Minibinder variants against phosphoribosylglycinamide formyltransferase 1

The target is bacterial phosphoribosylglycinamide formyltransferase 1.

Target sequence: MKILFLGPQRPHLIDFIKSFNDEVIHIESSLIERPEILNYTDFILSYGYQHIIKKEIVARFPKKIINLHISYLPWNRGTDPNLWSFLENTPKGVTIHFIDEGLDTGEILAQERVTFDTKETLLTSYEYLTKRIEKLFCRIWPDVRNGTIKSYPQPPGGSFHRSQDRAQYEYLLIKGWDTSVSELSGKAHKY

Starting binder: MLPEEQGNSFYALEDLVEELKKKGFPDVTEKEAFEIKKAFRKRGLSWLKLVKFAMEVLKEKRKQ

All structures and binding effects here are computed rather than measured, and may be mistaken.

If the binder takes on N8->Y + F10->L + D15->E, its engagement with the target is predicted to be impaired. In the starting design, which is the first baseline, loop residue N8 hydrogen bonds to the backbone of target G48 and L68, and F10 lies against target S46, I53, N67 and I99. D15, on helix 2, forms a salt bridge with target R162 and hydrogen bonds with S163. The variant cannot be placed reliably, so its contacts are unknown and no single change can be blamed.

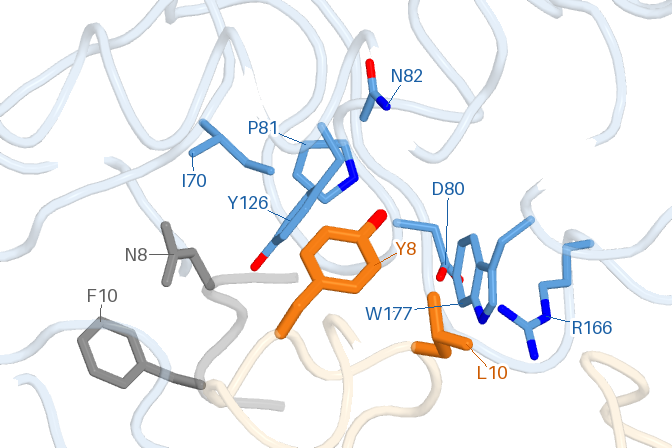
F10->L and N8->Y laid onto the baseline pose, with old side chains gray, new ones orange and target residues, including I70, D80 and N82, blue. Only one of the repeated predictions is pictured each time, with dashes for its possible hydrogen bonds; the text counts only contacts that most of the models share.

In the E4->Q + Q6->M + D15->Y variant, the predicted interaction is greatly weakened. On helix 1 of the baseline, E4 pairs with target R166 and Q6 hydrogen bonds to target Y126. The changes remove the polar amide at position 6 and the acids facing target R166 and R162. Lost charge pairing is a plausible cause, though there is no dependable pose to confirm it.

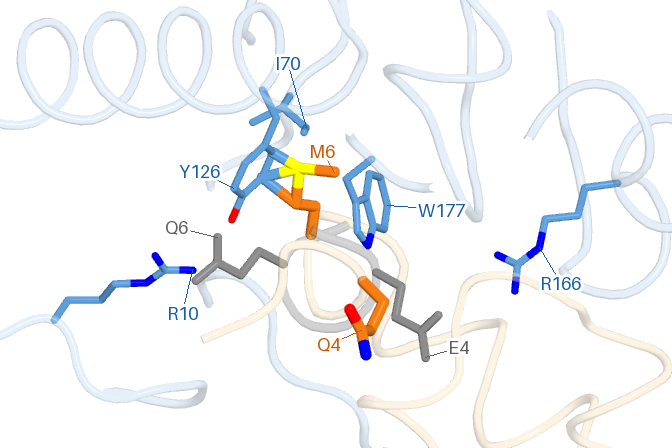
Q6->M and E4->Q, with target Y126, R166 and W177.

Should the binder carry E5->D + L13->V, its affinity is expected to rise. Position 5, on helix 1, goes from grazing target P8 to having no steady contact. On helix 2, valine keeps leucine's packing against target Q50 and H51 and adds a backbone-to-backbone hydrogen bond with Q50. Binder F10 gains similar bonds with target H51 and I52, and Q6 now rests on target W177, while D15 stops packing against R162. The shorter side chain may let the binder settle closer to this target loop, although neither change is tested alone. Both enter the baseline.

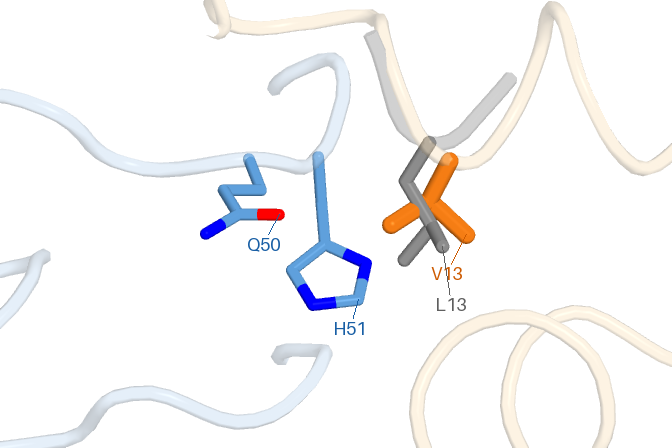
L13->V, with target Q50 and H51.

Variant F10->K + Y11->T + V13->E shows a large loss in predicted affinity. Baseline F10 packs against target N67 and D104, Y11 reaches across target I52, G78, T79, L103, F160 and R162, and V13 sits on target Q50 and H51. All become charged or smaller polar residues, which may strip too much nonpolar surface from this stretch at once. The variant has no clear placement.

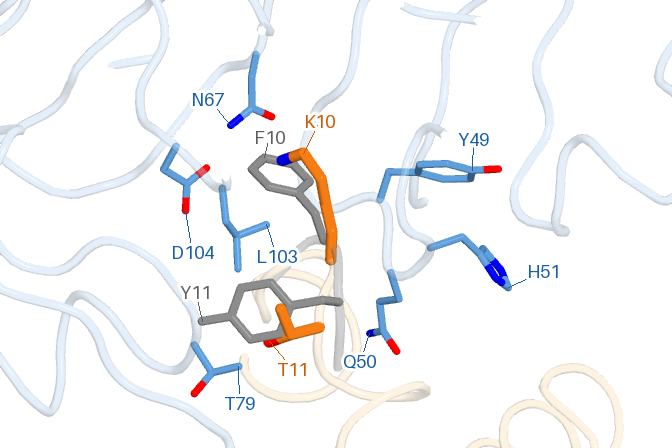
F10->K and Y11->T, with target Y49, N67, T79, L103 and D104.

G7->K + L45->E + W47->Q versus the baseline: predicted binding strongly favors the baseline. There, G7 on helix 1 only brushes target P81 and Y126, and loop residue L45 lies on target L173, G176 and W177. W47, on helix 4, covers target S163 and Q164 while its backbone bonds to E170. No trustworthy pose emerges, but a charge on the largely nonpolar patch under L45, added bulk at position 7 and loss of the tryptophan ring could each contribute.

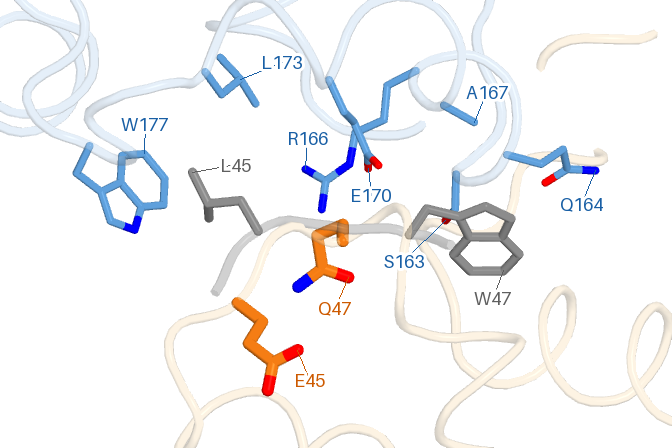
W47->Q and L45->E laid onto the baseline pose, with target S163, Q164, L173 and W177.

Q6->L + V13->T + W47->M is predicted to make a far worse binder. Baseline Q6 leans on target W177, V13 on Q50 and H51, and W47 on S163 and Q164. Threonine keeps valine's shape but adds a hydroxyl, leucine has no amide, and methionine trades a broad ring for a flexible chain. The modelled complex is too uncertain to show which matters.

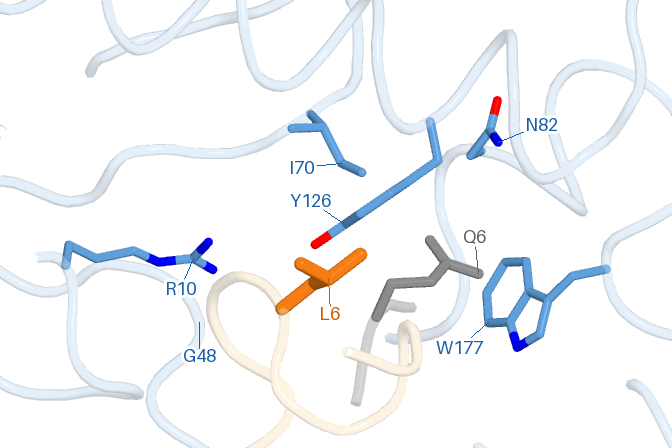
Q6->L laid onto the baseline pose, with target N82, Y126 and W177.

If the binder takes on Q6->I + W47->L, its engagement is expected to be severely impaired. Again there is no reliable pose. Since V13 is untouched here, aliphatic replacements at binder positions 6 and 47 are together enough for a large loss. This suggests that the glutamine beside target W177, the tryptophan over target S163 and Q164, or both supply something that greasiness alone does not.

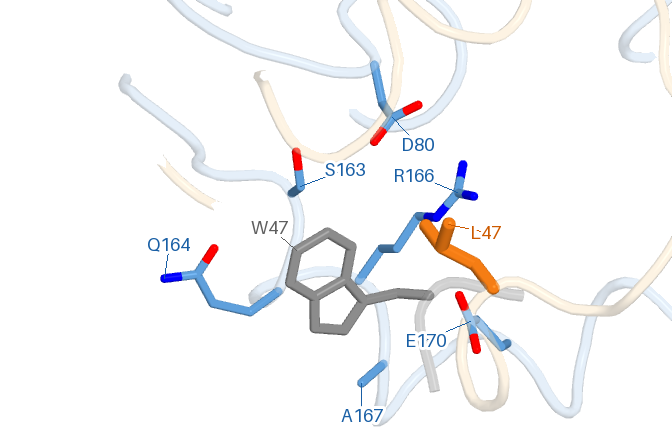
W47->L laid onto the baseline pose, with target S163, Q164 and E170.

In the F10->R variant, the predicted interaction is roughly preserved. Phenylalanine in this binder loop packs against target N67 and D104. Arginine instead lies along target Y49 and I99 and forms a salt bridge with D104, keeping the backbone bond to H51 but not those to Y49 and I52. Binder D15 regains its packing on target R162, while Y11 loses touch with target F160 and H161. The gains and losses seem to cancel, and the baseline keeps F10.

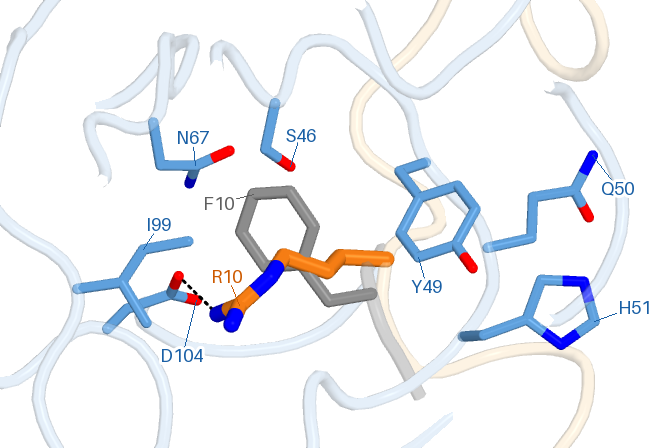
F10->R, with target Y49, H51, I99 and D104.

Should the binder carry E14->K + E18->K, its computed affinity falls sharply. Both positions are on helix 2, where E14 packs against target H51 and I52 and hydrogen bonds to the I52 backbone, and E18 forms a salt bridge with target R162. Lysine's side chain cannot accept a hydrogen bond and would repel the arginine. That is a likely explanation, though the variant cannot be positioned with confidence.

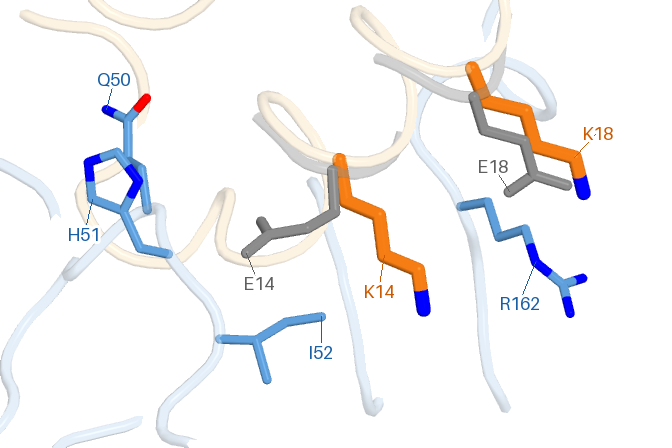
E14->K and E18->K, with target H51, I52 and R162.

Variant A12->S shows a loss in predicted affinity. A12, on helix 2, makes only glancing contact with target Q50, T79 and S163. With serine, its backbone hydrogen bonds to S163, but the binder shifts: Q6 leaves target W177, and F10 loses its backbone bonds to target H51 and I52. The new bond apparently does not repay the disturbance, so alanine stays.

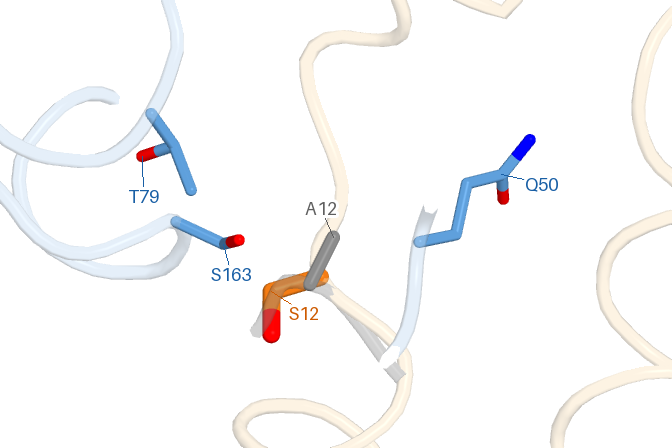
A12->S, with target Q50, T79 and S163.

V13->H + D15->K versus the baseline: the baseline has a large advantage in modelled binding. On helix 2, histidine puts a bulkier ring where valine fits against target Q50 and H51. Lysine reverses the charge of the aspartate that engages target R162 and S163. The variant's own contacts are unresolved. Every variant that replaces D15 fares worse, which hints that a short acid suits this site, but each also carries other changes.

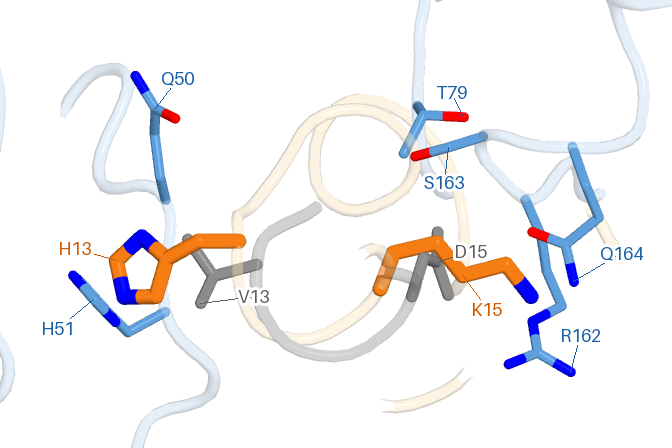
D15->K and V13->H laid onto the baseline pose, with target Q50, H51, R162 and S163.

Y11->G is predicted to make a better binder. Tyrosine in this binder loop packs widely and hydrogen bonds to the backbone of target T79 and H161, whereas glycine merely skims target Q50, T79 and S163. Neighboring F10 also loses its backbone bonds to target H51 and I52 and its packing on D104. The contacts do not explain the gain, though glycine may relieve crowding or backbone strain. G11 joins the baseline.

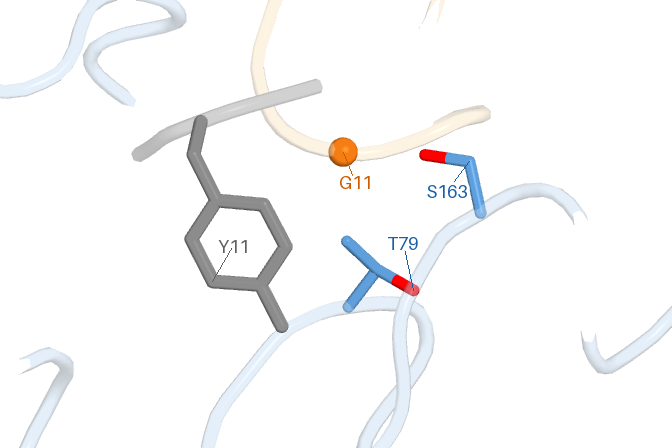
Y11->G, with the old binder laid onto the new pose beside target T79 and S163.

If the binder takes on S9->T + F10->R + E30->N, its engagement is predicted to be enhanced. Loop residue S9 hardly meets the target, but threonine packs against target G78, T79 and P81 and hydrogen bonds to the backbone of G78 and T79. F10 in this baseline sits by target S163 and R166. Arginine instead lies along target Y49, H51, I53 and I99, with a backbone bond to Y49 and a salt bridge to D104. On helix 3, N30 gives up glutamate's links to target S30 and K54. Binder M1 also settles onto target Y126, E127 and T130 as P3 leaves Y126. F10->R alone is about neutral beside Y11, so the gain may come from the accompanying changes or from arginine working better beside G11. All three are carried forward.

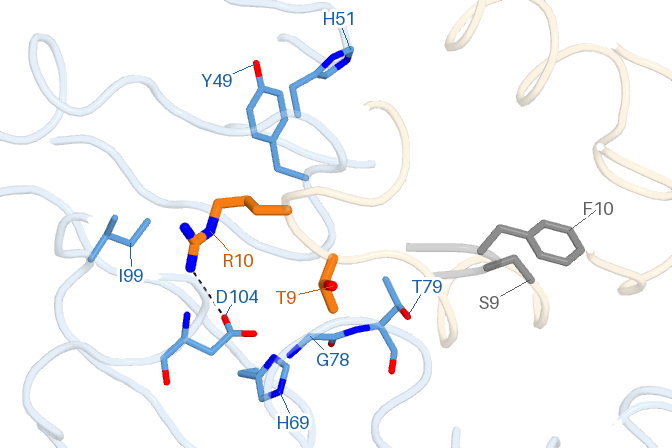
F10->R and S9->T, with the old binder laid onto the new pose beside target Y49, G78, T79, I99 and D104.

In the G7->D variant, the modelled interaction is weakened. G7, on helix 1, now makes a backbone-to-backbone hydrogen bond with target D80. Aspartate loses it and brings a negative charge close to that acid, so repulsion is the likely cause. Binder P3 regains target Y126, but M1 comes off Y126 and T130, and E4 off W177. The baseline keeps glycine.

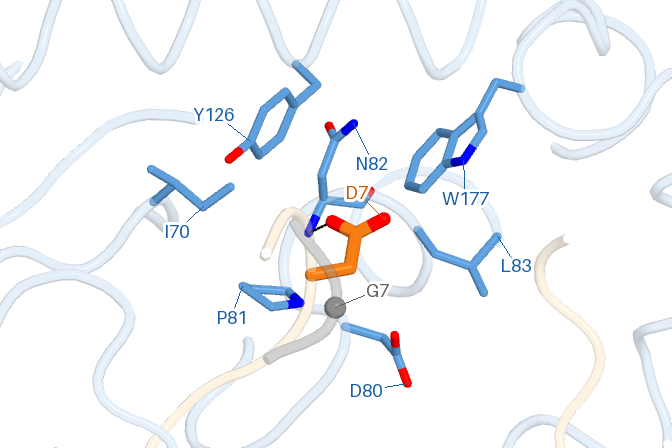
G7->D, with target D80, P81, Y126 and W177.

Should the binder carry D5->E + K37->T, its affinity is expected to fall. D5 on helix 1 scarcely reaches target P8 and Y126, while the longer glutamate packs against P8 and forms a salt bridge with the target's R10. On helix 3, threonine loses the hydrogen bond from K37 to target Q50. Binder E4 also leaves target W177, and G7 loses its bond to D80. These losses appear to outweigh the new salt bridge, though the two changes cannot be separated, and neither is kept.

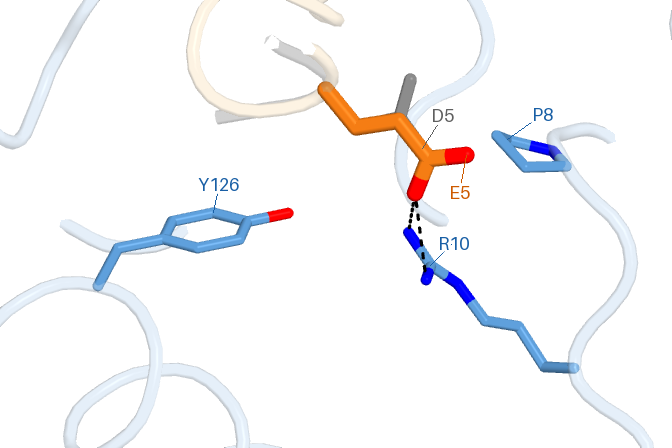
D5->E, with target P8, R10 and Y126.

The best design overall is the starting binder with E5->D + S9->T + F10->R + Y11->G + L13->V + E30->N. It is predicted to bind far better than the start, and its interface is modelled with confidence.

Final binder: MLPEDQGNTRGAVEDLVEELKKKGFPDVTNKEAFEIKKAFRKRGLSWLKLVKFAMEVLKEKRKQ

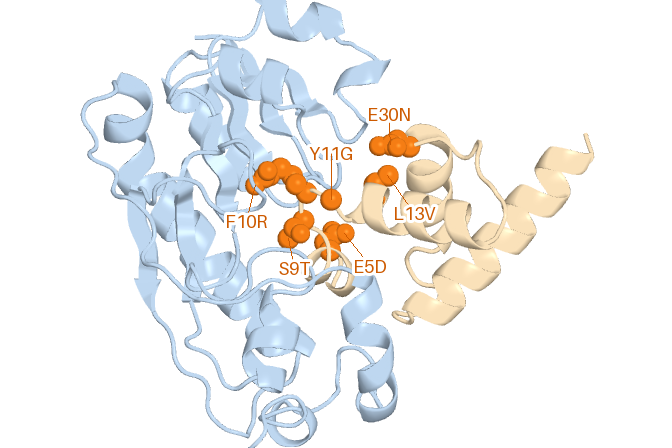
The final complex, with the target pale blue, the binder pale orange and the side chains that differ from the start as orange spheres.

The predictions favor a binder whose first loop and the start of helix 2 lie close along target Y49 to I52, with the backbone of positions 10 to 13 bonding to that of target Y49 and Q50. Compact residues suit positions 11 to 13: glycine, alanine and valine, in that order. Just before them, the favored combination has threonine at 9 against target G78 and T79, and arginine at 10, whose long chain packs on the way to target D104. Glycine at 7 suits the close approach to target D80.

Around this core, mostly on the evidence of combined changes, the predictions favor acids at binder positions 15 and 18 facing target R162, glutamate at 14 for the backbone of target I52, glutamine at 6 by target N82 and W177, and lysine at 37 reaching target Q50. They also favor nonpolar leucine at 45 on target L173 and W177, and the broad tryptophan ring at 47 over target S163 and Q164. They disfavor an acid at 7, serine at 12, lysines on the acidic face of helix 2, and aliphatic replacements of Q6 and W47 together. An added hydrogen bond or salt bridge is no assurance of better predicted binding when backbone contacts are lost with it.